A nanobody against a DUF3892 domain-containing protein

The starting design was a 116-residue nanobody that sat with all three CDR loops and part of its framework against a DUF3892 domain-containing protein from Bacilli. All structures and binding effects here were computed, and none was measured.

Target sequence: MIYATGISFKKDDVQNLESIVQIKLESDDNESWKISEEKINGWYKKEDIHRWLTANMEKGFKIKVKLMPYSELIPVKNNEVKYVRAAADNTDKNNLLKLKTYYEK

Starting nanobody: QLQLVESGGGLVQAGGSMRLSCAASGTDIGPLAGWHRQAPGKQRELVAKIIFDTTTYDDSVKGRFTISRDNTKNTVYLQMNSLKVEDTAVYYCAAVANTAEGRAYWGQGTQVTVSS

Predicted structure:
């Protein structure tokens, strides 16, 4: 399984789903989306994650938020802003926003 | 079934350029792809990888090599500039299939020989 474990924002930006810059992804030992020791593990732009989820969710590509209840990320678009949210709800209490917060350099 | 076929290898003078292609068939390439190489008597090593649109390079090739993909052609590329004799190796394309299970697939390799 691929998990979201962290989120980042620009310094001094409003902190909401649309303003997330990058998401930290970590693959567990059971994840088959890997080449030798190379796996989806690191920081990735939300727009890239949005694009790949939009194209591949029907093919079983899944990312889960590593916080109870482990909801899947889904791609969303609002007024030209492409981003992601945990599927459980679309509010400011979204579990994606409860992940550890980091700041862009 | 993802099948990968590398092309574009051959003989090139040091300082020259070469572009490798990795054409995929059977299914689409997933979010994870890369190039590895194996020189005689050495272990296979990662040269470049692309995950979504994020690229990462081995230090020995940074600034000289560029990995890219064209999803409309289901193809991954390696542009190699300022080639050195130590870049001589068999170059292998690898990718995860864009399926529910994923799984890694490897090409057969293409020889790159850099002469002084």
């Amino acid at each position: 399984m691929i998990y979201a474990t962290g989120i980042s924002f620009k310094k001094d930006d409003v902190q909401n789903l649309e303003s997330i810059v990058q998401i930290k992804l970590e693959s567990d030992d059971n994840e088959s989306w890997k080449i030798s020791e190379e796996k989806i593990n690191g920081w990735y732009k939300k727009e890239d994650i949005h694009r790949w989820l939009t194209a591949n969710m029907e093919k079983g590509f899944k990312i889960k938020v590593k916080l109870m209840p482990y909801s899947e990320l889904i791609p969303v678009k609002n007024n030209e802003v492409k981003y992601v949210r945990a599927a459980a709800d679309n509010t400011d209490k979204n579990n994606l926003l409860k992940l550890k917060t980091y700041y862009e350099k | 079934q993802l099948q990968l076929v590398e092309s574009g290898g051959g003989l090139v003078q040091a300082g020259g350029s070469m572009r490798l292609s990795c054409a995929a068939s059977g299914t689409d390439i997933g979010p994870l792809a890369g190039w590895h190489r194996q020189a005689p008597g050495k272990q296979r090593e990662l040269v470049a990888k692309i995950i979504f649109d994020t690229t990462t390079y081995d230090d020995s090739v940074k600034g000289r090599f560029t990995i890219s993909r064209d999803n409309t052609k289901n193809t991954v590329y390696l542009q190699m500039n300022s080639l050195k004799v130590e870049d001589t190796a068999v170059y292998y394309c690898a990718a995860v299939a864009n399926t529910a299970e994923g799984r890694a697939y490897w090409g057969q390799g293409t020889q790159v020989t850099v002469s002084s």

Numbering runs sequentially along each chain and follows no antibody scheme. In CDR1, Pro31 rested on target Trp33, Trp52 and Phe61, Leu32 lay against target Lys34, Ile35 and Lys39, and Asp28 paired with target Lys59. In CDR2, Phe52 occupied a largely hydrophobic patch, while Lys49 and Asp53 formed salt bridges with target Glu38 and Arg51, respectively. CDR3 followed the target loop from Ser32 to Ile35 and reached target Asn56 and Lys59. Each round began from the best design so far, the parent.

In round 1, predicted binding by the Ala100→Asp variant resembled the parent's. This CDR3 position lost its backbone hydrogen bond to target Lys59, and the aspartate only grazed target Trp33, Lys59 and Gly60. Binder Pro31 picked up contact with target Ile40. The swap was not kept.

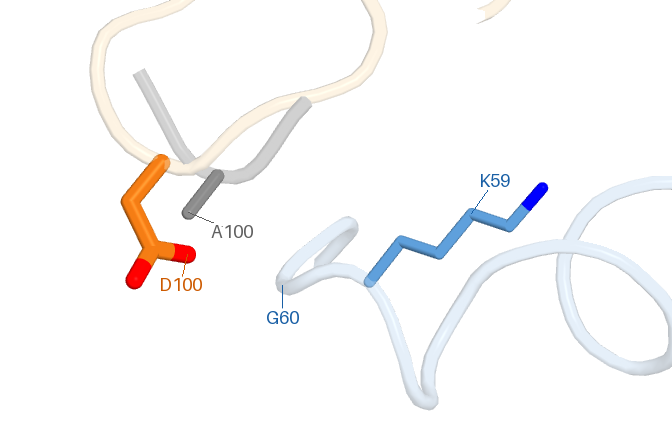
Ala100→Asp beside target Lys59 and Gly60, with the old side chain gray, the new one orange and target residues blue. Only one of the repeated predictions is pictured each time, with dashes for its possible hydrogen bonds; the discussion ignores those that don't recur across predictions.

Round 2 tried Pro31→Arg/Gly102→Ser, which was flagged for a large predicted affinity loss. The variant could not be placed reliably. A long, charged arginine probably suited the aromatic surface under Pro31 poorly, although the CDR3 serine may also have mattered.

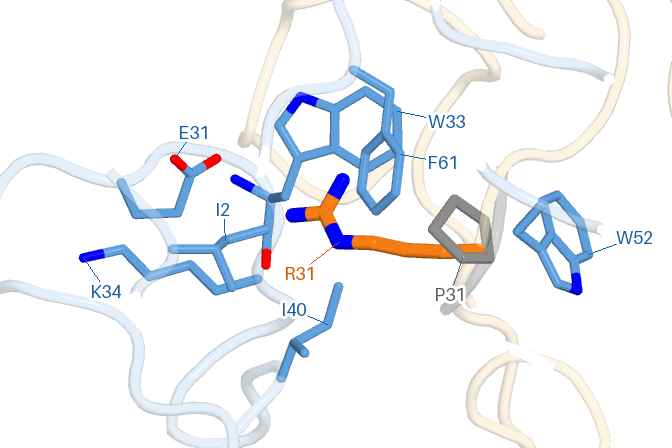
Pro31→Arg laid onto the parent's pose, near target Trp33, Trp52 and Phe61.

Once Leu32→Asp/Gly102→Leu was made in round 3, the modelled interaction was severely undermined. No dependable pose emerged. Aspartate may have spoiled the leucine's packing on target Ile35, or the new bulk at position 102 may have crowded target Ser32 and Trp33, which glycine had just brushed.

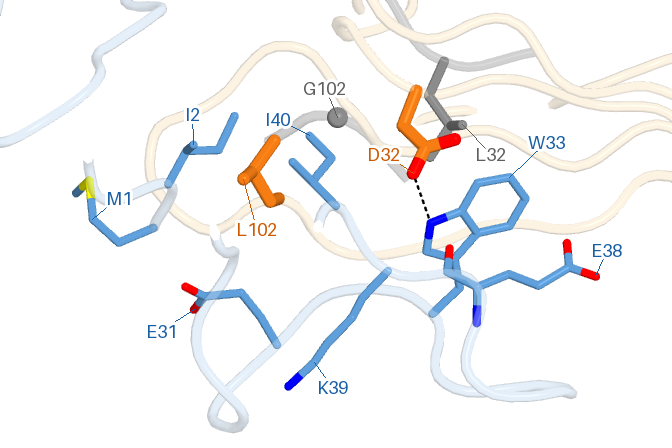
Leu32→Asp/Gly102→Leu with target residues including Trp33, Lys39 and Ile40.

With Asn98→Tyr/Glu101→Thr in round 4, the nanobody was expected to bind less tightly. Tyrosine retained a hydrogen bond to target Asn56 and spread onto target Trp33, Trp52 and Lys59, while threonine kept the backbone bond to target Ser32. Binder Phe52 lost contact with target Ile40. The added packing brought no net benefit, and the contacts did not clearly explain why.

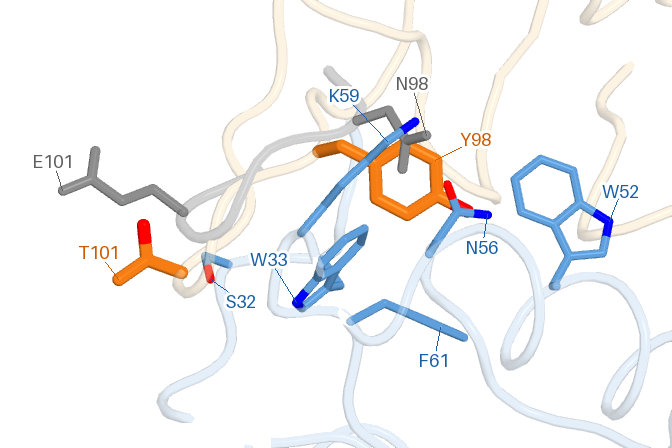
Asn98→Tyr/Glu101→Thr near target Ser32, Trp33, Trp52, Asn56 and Lys59.

The Val96→Ile/Ala100→Pro variant of round 5 kept about the same predicted affinity. Isoleucine covered target Trp33, Lys34 and Ile35 as valine had, and proline, which has no backbone NH, traded the hydrogen bond with target Lys59 for packing. The starting design remained the parent.

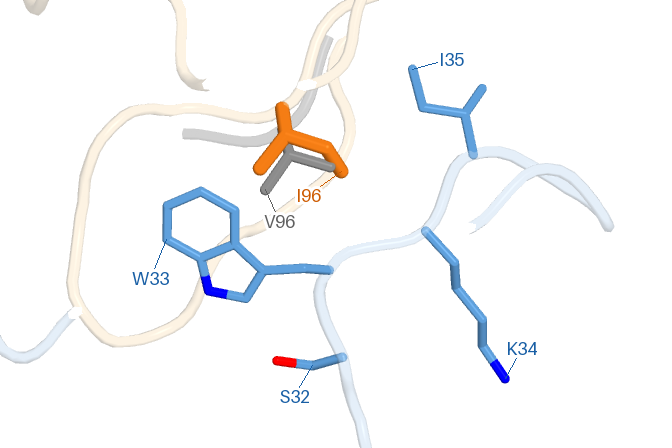
Val96→Ile beside target Ser32, Trp33, Lys34 and Ile35.

Round 6 assessed Asn98→Ala/Thr99→Ile, whose computed binding was stronger than the parent's. Alanine gave up the hydrogen bond to target Asn56, while isoleucine settled against target Gly60, replacing a threonine that had made little contact. Among other shifts, binder Pro31 gained target Ile40 and binder Ala100 lost its bond to target Lys59. Nonpolar side chains may have suited this stretch of CDR3, but neither swap was tested alone. The variant became the parent.

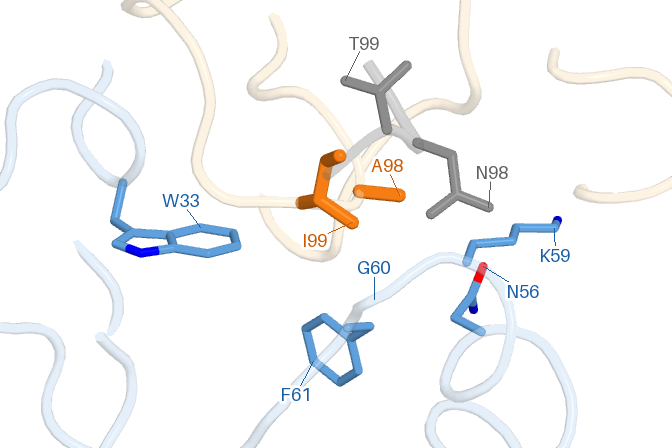
Asn98→Ala/Thr99→Ile near target Trp33, Asn56, Lys59, Gly60 and Phe61.

In round 7, predicted binding by the Ala33→Tyr/Lys49→Ile variant trailed the parent's by a wide margin. Isoleucine touched target Ile35 and Glu38 but could not replace the lysine's salt bridge, and tyrosine, like alanine, only skimmed target Ile35. The bridge from binder Asp28 to target Lys59 also disappeared. Lost charge pairing plausibly outweighed the new packing.

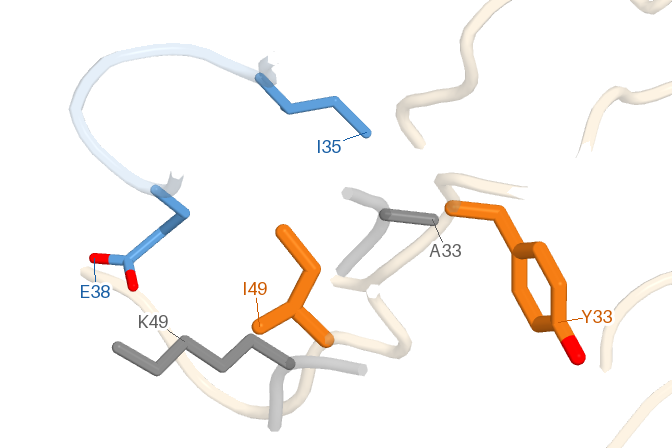
Ala33→Tyr/Lys49→Ile beside target Ile35 and Glu38.

Round 8 tried Pro31→Lys alone, and it was flagged for a steep fall in predicted affinity. Proline had nestled among target Trp33, Ile40, Trp52 and Phe61, whereas the lysine variant found no convincing pose. This isolated position 31 as sensitive, probably because the compact, rigid ring both fitted that surface and shaped CDR1.

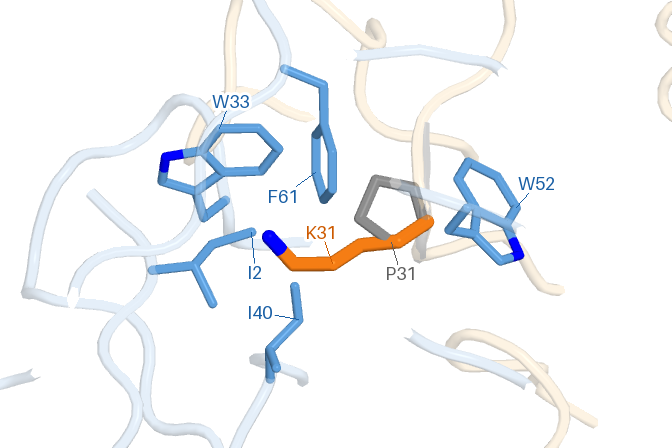
Pro31→Lys laid onto the parent's pose, among target Trp33, Ile40, Trp52 and Phe61.

Once Ile51→Val/Ala100→Pro was made in round 9, the modelled interaction was roughly preserved. The shorter valine still reached target Ile40 and Tyr44, suggesting that the extra carbon was dispensable. Proline lost alanine's packing on target Trp33 and hovered near target Lys59 and Gly60. The parent stayed.

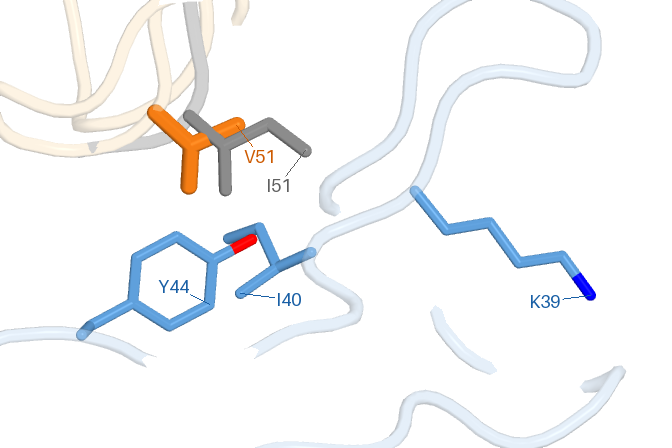
Ile51→Val beside target Lys39, Ile40 and Tyr44.

With Asp53→Glu/Arg103→Phe in round 10, the nanobody was expected to bind more tightly. Glutamate kept the salt bridge to target Arg51, shed the close like-charge approach to target Asp48 and added a hydrogen bond to target Trp52, presumably through its longer reach. Phenylalanine lay against target Ser32 and made a backbone hydrogen bond with it, where arginine had hardly engaged. Binder Ala100 also regained its bond to target Lys59. Either swap could have contributed, and both were carried forward.

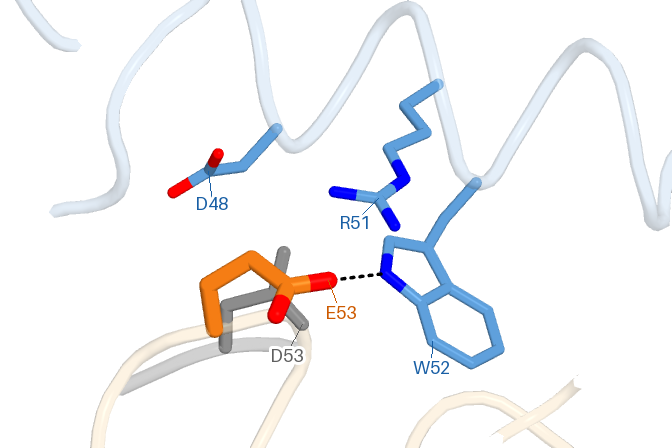
Asp53→Glu beside target Asp48, Arg51 and Trp52.

The Pro31→Ile/Glu53→Gly variant of round 11 lost much of its predicted affinity. Its placement was uncertain. Glycine removed the carboxylate that had engaged target Arg51 and Trp52, and isoleucine, though nonpolar, may not have reproduced proline's shape. Their effects could not be separated.

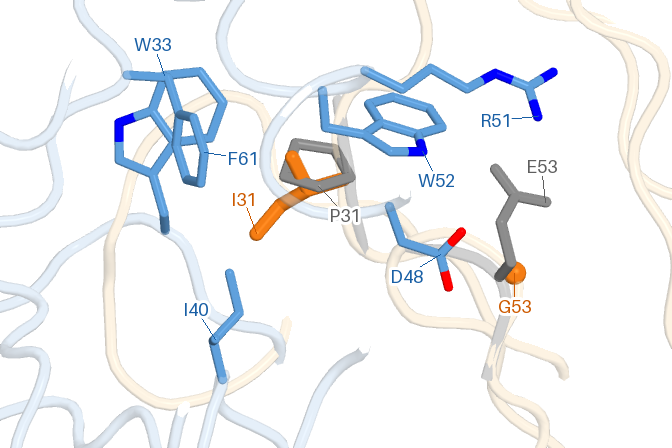
Pro31→Ile/Glu53→Gly laid onto the parent's pose, near target Trp33, Arg51, Trp52 and Phe61.

Round 12 assessed Asp28→Met/Phe52→Asn, whose computed binding was far weaker than the parent's. There was no trustworthy pose to inspect. The swaps removed both the charge facing target Lys59 and the ring that had spanned target Leu25, Ile40, Tyr44, Trp52 and Phe61, a patch that a small polar amide would probably fill poorly.

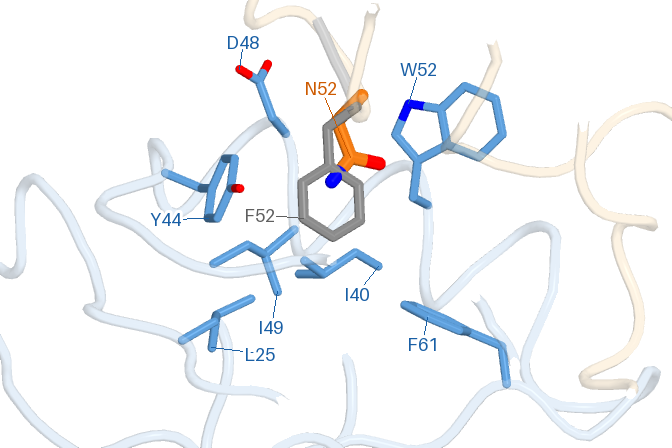
Phe52→Asn laid onto the parent's pose, among target Leu25, Ile40, Tyr44, Trp52 and Phe61.

In round 13, predicted binding by the Glu101→Gly variant surpassed the parent's. The backbone hydrogen bond to target Ser32 persisted and nothing new appeared, so the contacts did not explain the gain. Extra backbone freedom or removal of an unpaired charge may have helped. This variant became the parent.

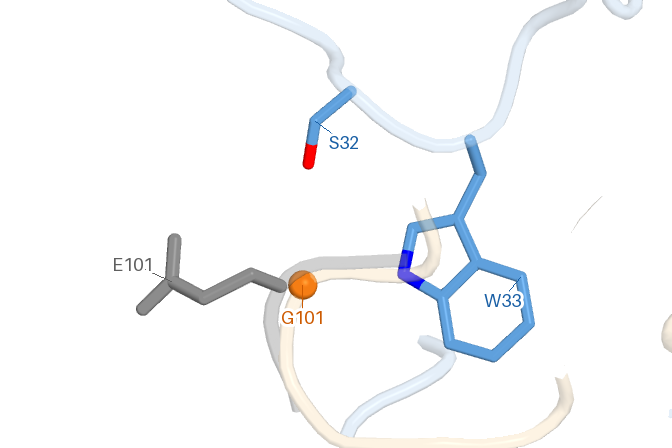
Glu101→Gly beside target Ser32 and Trp33.

Round 14 tried Glu53→Asp/Gly102→Pro, which was flagged for a large predicted affinity loss. Aspartate brought its charge back near target Asp48 and lost the bond to target Trp52, consistent with round 10. Proline made only glancing contact but may have distorted CDR3, where Val96 lost target Lys34 and Ala100 lost its bond to target Lys59.

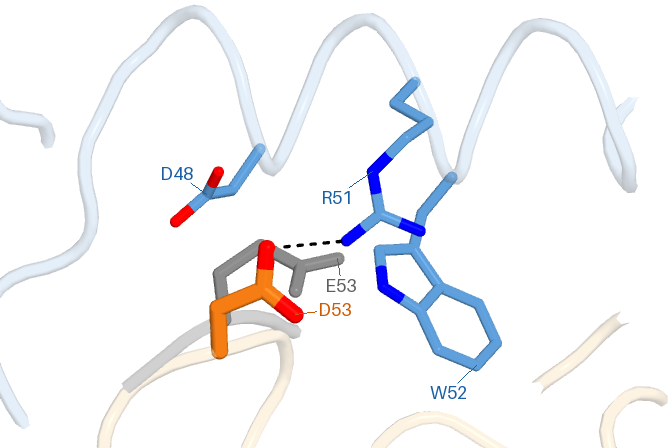
Glu53→Asp beside target Asp48, Arg51 and Trp52.

Once Leu32→Asp/Ile99→Gln was made in round 15, the modelled interaction was badly weakened. The binding arrangement was left unresolved. In the parent, Leu32 lay against target Lys34, Ile35, Lys39 and Ile40, while Ile99 by now scarcely met the target. Together with round 3, this pointed toward the aspartate without isolating it.

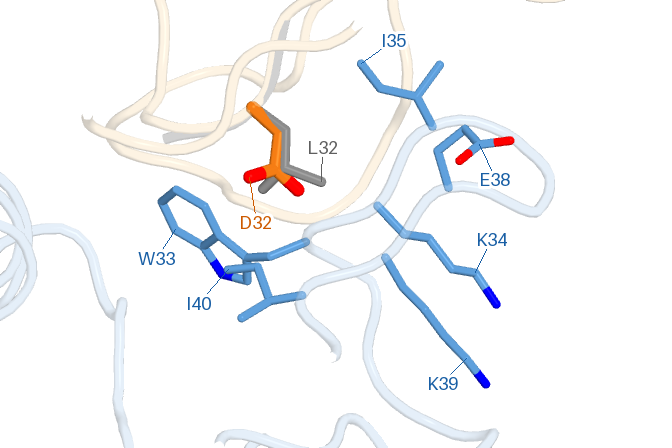
Leu32→Asp laid onto the parent's pose, near target Lys34, Ile35, Lys39 and Ile40.

With Leu32→Lys/Phe52→Tyr in round 16, the nanobody was expected to bind far less tightly. It had no reliable placement. Lysine may have been repelled by target Lys34 and Lys39, though the losses with either charge suggested a need for nonpolar packing. The tyrosine hydroxyl may also have fitted the hydrophobic patch poorly.

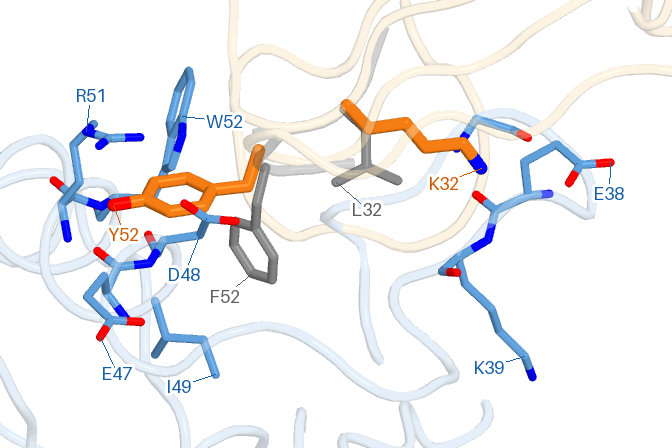
Leu32→Lys/Phe52→Tyr laid onto the parent's pose, with target residues including Ile35, Lys39, Asp48 and Trp52.

The best design was the round 13 variant, carrying Asp53→Glu/Asn98→Ala/Thr99→Ile/Glu101→Gly/Arg103→Phe. It was predicted to bind far better than the start, with a confidently modelled interface.

Final nanobody: QLQLVESGGGLVQAGGSMRLSCAASGTDIGPLAGWHRQAPGKQRELVAKIIFETTTYDDSVKGRFTISRDNTKNTVYLQMNSLKVEDTAVYYCAAVAAIAGGFAYWGQGTQVTVSS

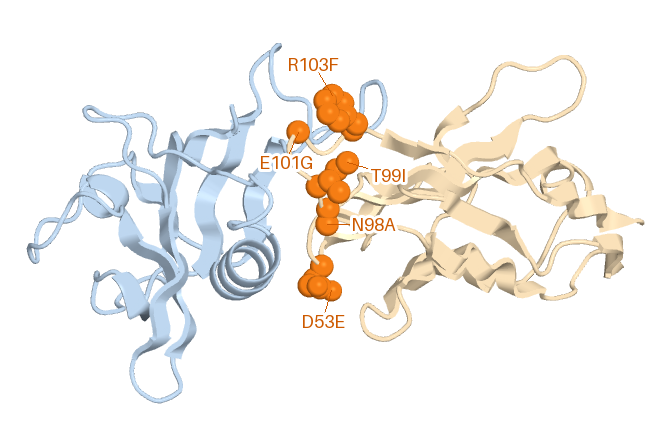
The whole final complex, with the target pale blue, the nanobody pale orange and side chains that differ from the start as orange spheres.

The predictions favored a nonpolar core on the binder: Pro31 against target Trp33, Trp52 and Phe61, Leu32 against target Ile35 and Ile40, and Phe52 in the patch around target Leu25 and Tyr44. Valine or isoleucine served at binder positions 51 and 96. Around that core, they favored complementary charges, with binder Asp28 facing target Lys59, binder Lys49 facing target Glu38, and the longer acid, Glu53, reaching target Arg51 and Trp52. In CDR3, they favored a small Ala98 together with a nonpolar Ile99, and Gly101 and Phe103 with their backbones bonded to target Ser32, while position 100 was tolerant.

The clearest thing to avoid was lysine in place of binder Pro31. Other replacements there, charge at position 32, polar groups at 52, tyrosine at 98, loss of the salt bridges and replacement of Gly102 all accompanied weaker predicted binding, though only in paired swaps.